Designing a minibinder for a Nocardia sensor domain-containing protein

The target, a Nocardia sensor domain-containing protein: MGDQFSGAISRATTSYSDPNFASIDIDAASYADDGAAQAFSSIQQLLRQCTEYSGTDADRNSLSYRIDKFQQPPIGDVSVAFEVRTSSQGMSLYSAATLIMVGSSVVQIAESAPQPIDPSAFHDLAERQVHRFKGIQGP

The starting binder: MSKELKKYIYNIIKPFLYKLVKATPGDKKLRKRYMKMFLAILEDAGEKEKYEELKREYDKEFN

Predicted complex (target, then binder):
């Protein structure tokens, strides 16, 4: 299964670009019962598996990932943040993501850019999105 | 690195990869490099159908 949000009873996604040629993606999923906690735990377990990886595709193009903790103040009920540096073709792409549990929902904010992600700006973004999500969410 | 983690990371990066390919239409060298990077990510994540689709587009544009 390739969808970390399987089992959700509702989903919403939002995407936008900022002036620095970044892609910002917000995904929210709501669950019955303890589904949000199970989804959060499942992704958290994935993130504990590996910090570095390298390989070569069939055409001898190299690919490497480096996954590190991304220092972020907590958001929501519980949150986990990470960054990924993806390198290939003599270039690097930088991604940061935070996974946030809010009630029976999980919210994921991800940013990718051709330059490193500013931790403070990313945190401010993630807080605004969770605040907006709580305003849409009922009691 | 497990297949599940590779797919999760791919899904994080995917929207940006599509943006990169679309945003460099006038710079074929840079576009070629981004498409090759995207192909490597797709193959590594086991996204065979998406890999073959992008590979056909790559070959049509650059070969």
């Amino acid at each position: 299964m390739g969808d970390q949000f399987s089992g959700a009873i509702s989903r919403a996604t939002t995407s936008y670009s900022d002036p620095n040629f970044a892609s910002i993606d917000i995904d929210a999923a709501s669950y019955a019962d303890d589904g949000a906690a199970q989804a959060f735990s499942s992704i958290q377990q994935l993130l504990r598996q590996c910090t570095e990886y390298s390989g070569t595709d069939a055409d001898r193009n190299s690919l490497s990932y480096r996954i590190d903790k991304f220092q972020q103040p907590p958001i929501g009920d519980v949150s986990v943040a990470f960054e990924v540096r993806t390198s290939s073709q003599g270039m690097s792409l930088y991604s940061a993501a935070t996974l946030i549990m809010v009630g029976s929902s999980v919210v994921q904010i991800a940013e990718s850019a051709p330059q490193p992600i500013d931790p403070s700006a990313f945190h401010d973004l993630a807080e605004r999105q969770v605040h907006r999500f709580k305003g849409i969410q009922g009691p | 690195m497990s297949k599940e983690l590779k797919k999760y990371i791919y899904n994080i990066i995917k929207p940006f990869l599509y943006k990169l390919v679309k945003a460099t239409p006038g710079d074929k060298k840079l576009r070629k490099r981004y498409m090759k990077m995207f192909l490597a990510i797709l193959e590594d994540a086991g996204e065979k159908e998406k890999y073959e689709e992008l590979k056909r587009e790559y070959d049509k544009e650059f070969n």

All structures and binding outcomes here are computational estimates, and none has been measured.

1. How does the starting binder respond to Leu5→Trp + Lys7→Thr in helix 1 and Arg33→Lys + Met37→Ser in helix 2? Result: predicted binding is reduced, so the start remains the incumbent. Trp5 reaches beyond target Leu46 to Tyr53, Tyr65 and Ile67. However, Met37's packing along target Ser87, Ser88, Met91 and Leu93 shrinks to a hydrogen bond with Ser88, a loss that may outweigh the gain.

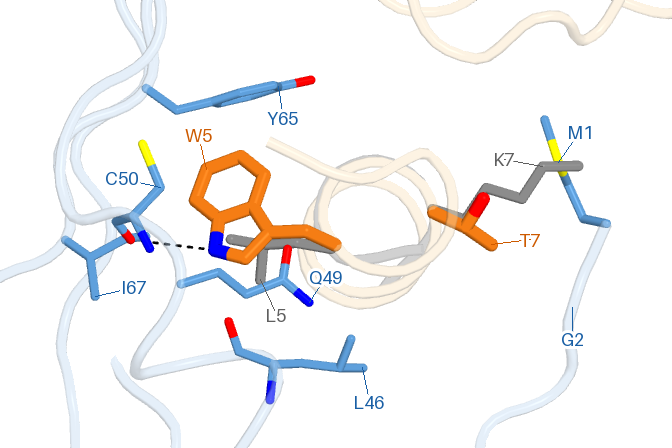
Leu5→Trp + Lys7→Thr near target Gly2, Leu46 and Tyr65, with old side chains gray, new ones orange and target residues blue. The close-ups each come from a single predicted structure, whose polar contacts are dashed; the discussion ignores those that don't recur across predictions.

2. What comes of Arg33→Lys + Lys48→Glu? Result: predicted binding is essentially unchanged. Lys33 drops arginine's hydrogen bond to the backbone of target Gln89 but still lies against Met91, so either long side chain seems to serve. Binder position 48, in helix 3, has no lasting contact with the target.

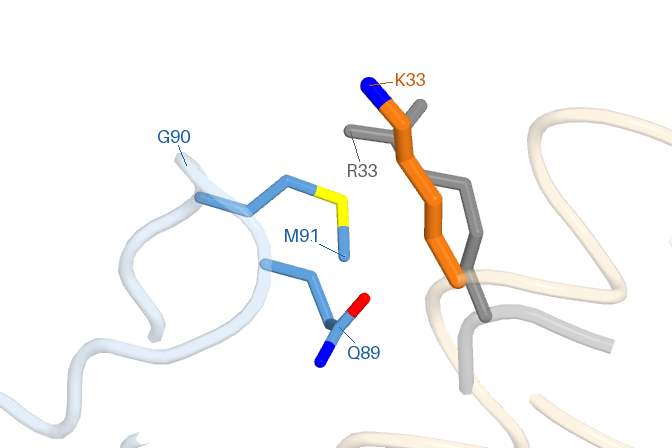
Arg33→Lys beside target Gln89, Gly90 and Met91.

3. Where does Phe16→Asn + Ile41→Val, in helices 1 and 2, leave the binder? Result: the variant scores about level with the incumbent. Phe16 covers a target patch including Phe21, Leu93 and Pro114. Asn16 covers less but hydrogen-bonds to target Ser23 and nearby backbone, which may compensate. The shorter Val41 keeps target Leu63 and loses Thr86.

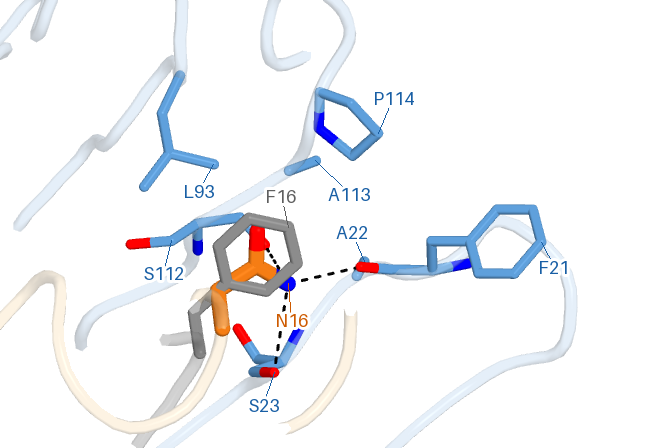
Phe16→Asn among target Phe21, Ser23, Leu93 and Ser112.

4. What about Ser2→Thr + Ile12→Phe + Arg33→Ser + Asp44→Arg? Result: this variant is predicted to bind far more weakly. Phe12 spreads from target Phe82 onto Val84, Ser95 and Ala110, while Arg44 loses target Leu63, and binder Lys6 loses its hydrogen bond to target Tyr53. The bulkier side chains may unsettle the helices, though no swap can be blamed alone.

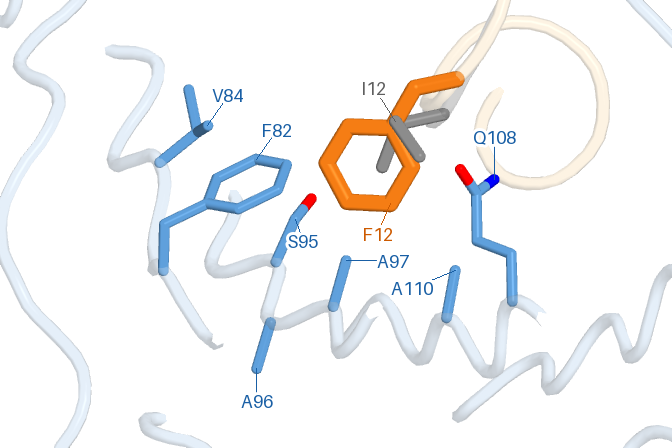
Ile12→Phe near target Phe82, Val84, Ser95 and Ala110.

5. How does Leu5→Pro + Phe16→Asn fare? Result: predicted binding is greatly reduced. Pro5 still meets target Leu46, but Asn16 now only grazes target Ser23, without the hydrogen bonds of variant 3. Since asparagine was tolerated there, suspicion falls on proline, which lacks a backbone amide hydrogen and may distort the start of helix 1.

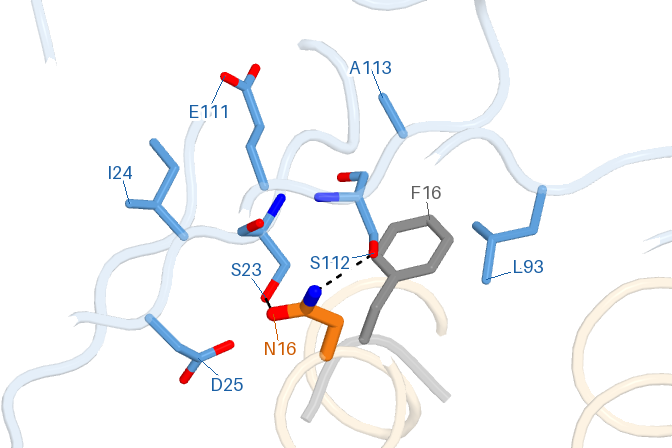
Phe16→Asn near target Ser23, Leu93 and Ser112.

6. What follows from Lys19→Gln + Arg33→Lys? Result: little change in binding is expected. In helix 1, Lys19 hydrogen-bonds to target Ser17 and the Ala22 backbone and rests on Phe21, whereas Gln19 merely brushes them. Those bonds may be worth little, perhaps because water competes for them.

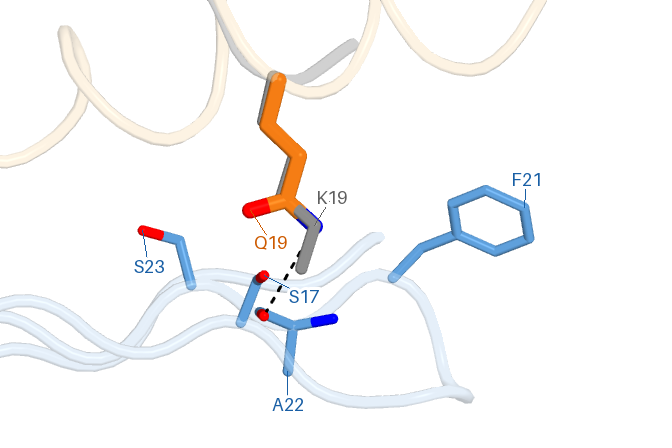
Lys19→Gln beside target Ser17, Phe21 and Ala22.

7. What does Tyr8→Asn + Leu17→Phe + Lys19→Leu + Ala23→Ile, all in helix 1, do? Result: the set is computed to be strongly unfavorable. Tyr8 nestles among target Gln4, Ile43 and Phe82 and hydrogen-bonds to Gln108, a site that small, polar Asn8 scarcely reaches. Phe17 and Ile23 add bulk with little or no contact. Vacating the tyrosine's site plausibly contributes.

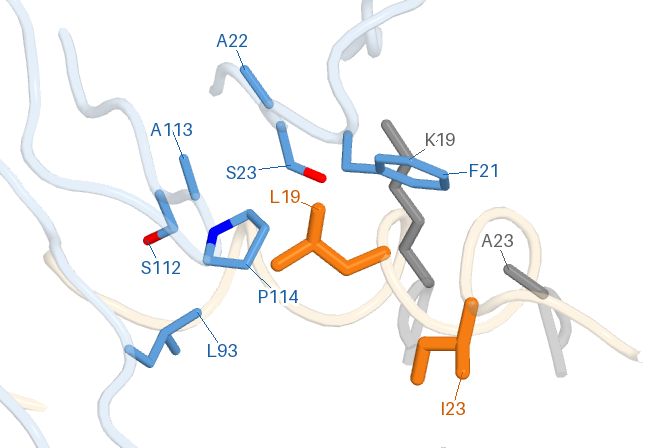
Lys19→Leu + Ala23→Ile near target Phe21, Ala22 and Ser23.

8. How do the helix 1 swaps Lys6→Tyr + Ile9→Tyr compare? Result: they roughly tie with the incumbent. Tyr6 gives up lysine's hold on target Tyr53. Tyr9 keeps target Tyr65 and Val84, loses Ile67 and adds a hydrogen bond to Thr86, so gains and losses may cancel.

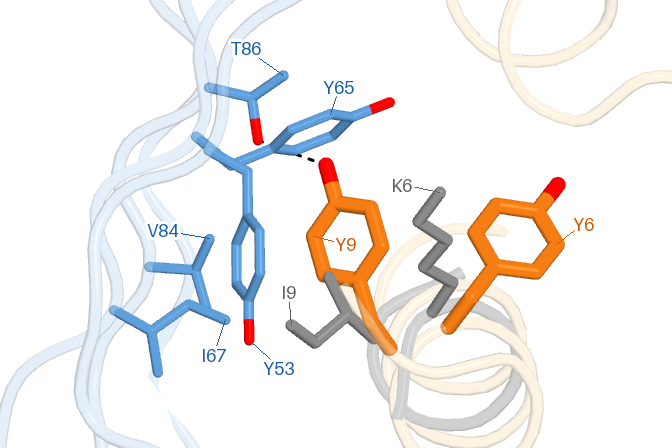
Lys6→Tyr + Ile9→Tyr with target Tyr53, Tyr65, Val84 and Thr86.

9. What happens with Tyr8→Ile + Arg33→Lys? Result: predicted binding stays about the same. Of the tyrosine's target partners, Ile8 retains only Gln4, while binder Met1 gains target Thr51, Glu52 and Ile67. The ring therefore appears dispensable here, and its loss alone may not explain variant 7.

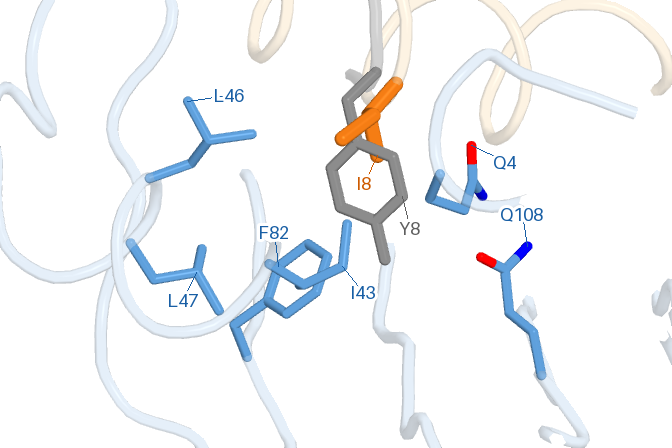
Tyr8→Ile near target Gln4, Ile43, Phe82 and Gln108.

10. Where does Lys6→Arg + Ile41→Val land? Result: predicted binding is improved, and this variant becomes the incumbent. Arg6 loses the hydrogen bond to target Tyr53 but lies against both Tyr53 and Tyr65, rings that suit its flat guanidinium group. Val41 again keeps target Leu63 and loses Thr86, and binder Met1 gains the contacts seen in variant 9. Valine also appeared in the neutral variant 3, so arginine is the likelier contributor, though neither swap is isolated.

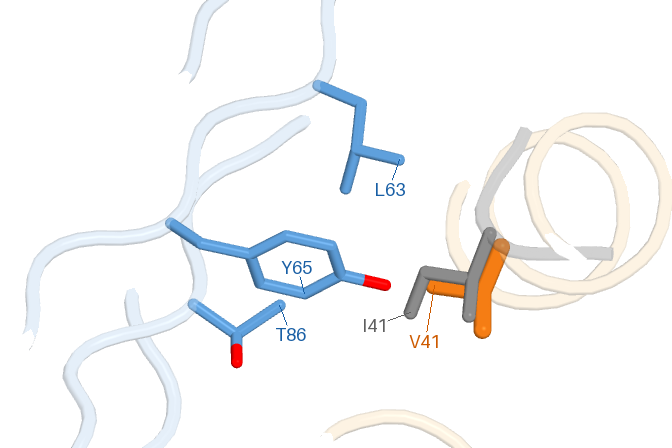
Ile41→Val beside target Leu63, Tyr65 and Thr86.

11. With Arg6 and Val41 in place, what comes of Pro15→Asn + Phe16→Pro + Lys36→Ile + Glu43→Asp? Result: the variant is predicted to bind more tightly, and all four swaps pass into the new incumbent. In helix 1, Asn15 turns simple contact with target Asp25 into a hydrogen bond. Pro16 keeps only target Ser23 and Ser112, while binder Ile13 gains target Thr86 and Leu93. In helix 2, position 36 moves from target Gln89 to Asn61. Asp43 still touches target Asp57, but the two negative charges no longer sit close. Less repulsion and the new hydrogen bond could both help.

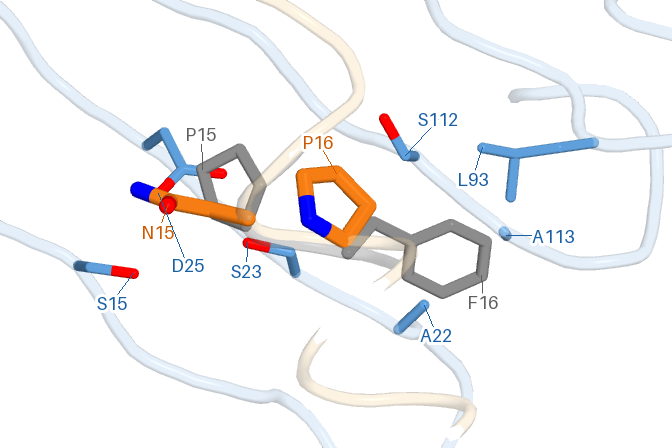
Pro15→Asn + Phe16→Pro near target Ser23, Asp25 and Ser112.

12. How does this incumbent take Lys19→Phe + Arg33→Lys? Result: predicted binding is about unchanged. Lys19, now hydrogen-bonded to target Ser15, Ser23 and the Tyr16 backbone, gives way to a ring resting on target Ser17, Asp18 and Ala22. Packing seems to substitute for the polar bonds, and Lys33 stays on target Met91.

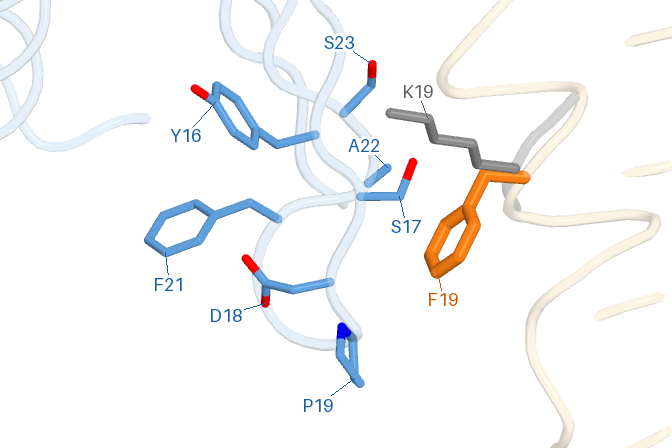
Lys19→Phe beside target Ser17, Asp18 and Ala22.

13. What is the effect of Met1→Leu + Asn11→Asp + Met37→Leu + Ala40→Ile? Result: the variant scores below the incumbent. In the binder's opening loop, Met1 spans target Thr51, Glu52, Tyr53, Tyr65 and Ile67, but Leu1 keeps only Tyr53. Leu37 likewise loses target Thr86, Ser87 and Ser92. Branched leucine may follow these surfaces less well than flexible methionine, and Ile40's new contacts with target Asn61, Leu63 and Ser88 do not rescue the set.

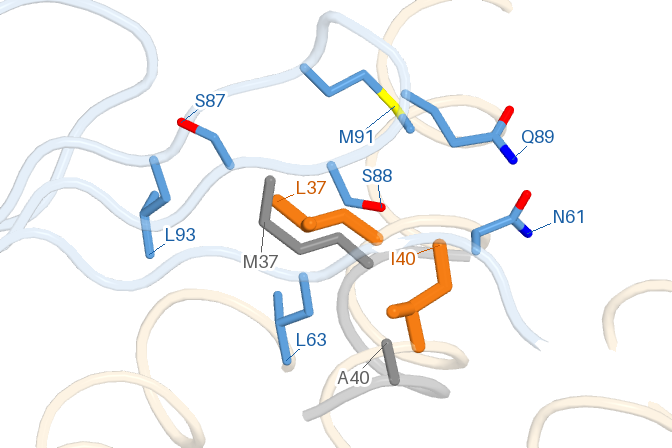
Met37→Leu + Ala40→Ile among target Asn61, Leu63, Ser88 and Met91.

14. What about Lys19→Phe + Asp44→Ala? Result: the pair is computed to be roughly neutral. Phe19 again exchanges hydrogen bonds for packing. In helix 2, Ala44 loses the hydrogen bond to target Tyr53 and contact with Leu63, but binder Ala40 and Val41 now meet that leucine, perhaps making up the difference.

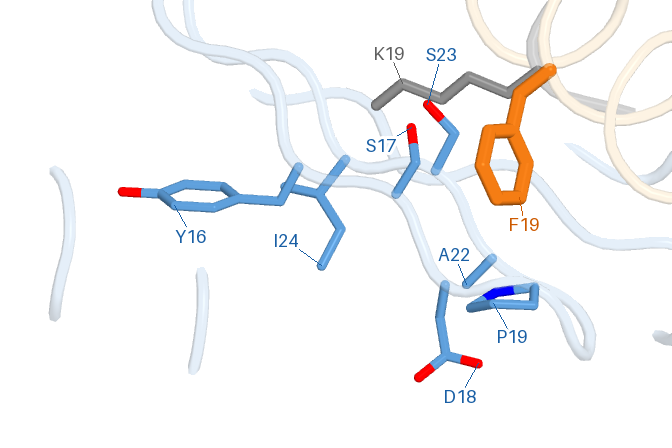
Lys19→Phe near target Ser17, Asp18 and Pro19.

15. How does Ile13→Ser + Leu17→Ile + Tyr34→Phe + Asp44→Thr fare? Result: it scores far below the incumbent. From helix 1, Ile13 bridges target Tyr65, Thr86 and Leu93, whereas Ser13 hardly reaches the surface. The other swaps keep their packing partners, and the hydrogen bond to target Tyr53 that Thr44 loses was expendable in variant 14. A small polar residue over this largely nonpolar patch is thus the likeliest cause.

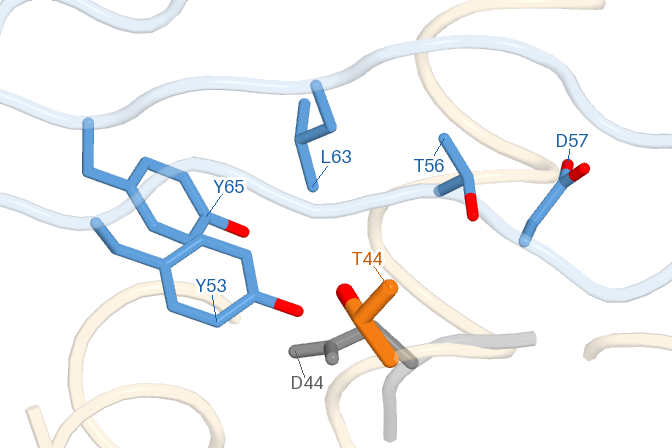
Asp44→Thr beside target Tyr53, Asp57 and Leu63.

16. What does Met1→Tyr + Tyr8→Phe + Lys19→Arg + Leu30→Pro bring? Result: the combination is expected to hurt binding badly. Tyr1 loses target Tyr65 and Ile67, Phe8 loses the hydrogen bond to target Gln108, and Pro30 nearly lets go of target Met91 and may disturb helix 2. Arg19 gains a salt bridge to target Asp25, evidently not enough. The contacts do not single out a cause.

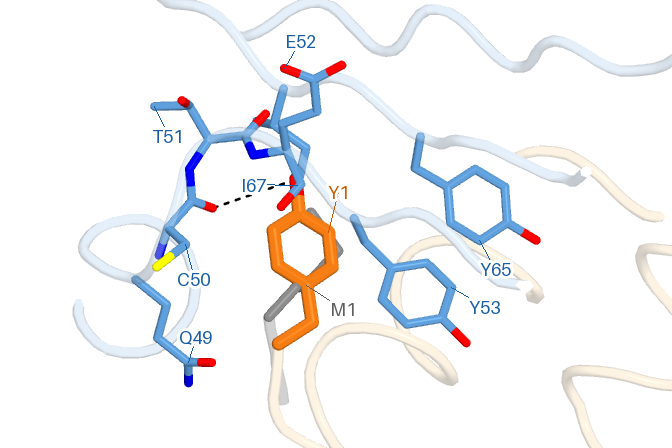
Met1→Tyr near target Cys50, Glu52, Tyr53 and Tyr65.

The best design overall is variant 11, carrying Lys6→Arg + Pro15→Asn + Phe16→Pro + Lys36→Ile + Ile41→Val + Glu43→Asp, and its interface is predicted with confidence.

Its sequence: MSKELRKYIYNIIKNPLYKLVKATPGDKKLRKRYMIMFLAVLDDAGEKEKYEELKREYDKEFN

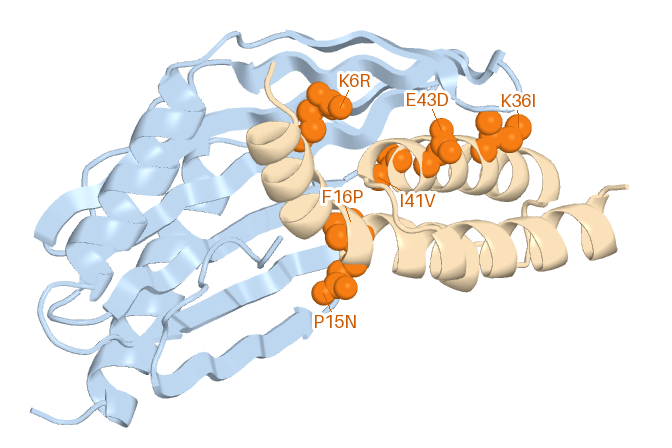
The final complex, with the target pale blue, the binder pale orange and side chains that differ from the start as orange spheres.

The predictions favor a nonpolar face on helix 1, with binder Leu5, Ile9, Ile12 and Ile13 covering target Leu46, Tyr65, Ile67, Phe82, Val84 and Leu93. They favor flexible methionines at binder positions 1 and 37, reaching target Tyr65 and Ile67 and the stretch from Thr86 to Ser92 respectively. The improved variants also put arginine at position 6 against target Tyr53 and Tyr65, a hydrogen-bond donor at 15 beside target Asp25, and a shorter acid at 43 near target Asp57, though each arrived with other swaps.

Binder position 19 tolerates lysine, glutamine or phenylalanine, 33 takes lysine or arginine, and 8 accepts isoleucine as well as tyrosine. Judging from grouped swaps, the predictions disfavor serine at 13 or 37, replacing either methionine, added bulk at 12 and 44 together, and proline at 5 or 30, even though proline is accommodated at 15 or 16.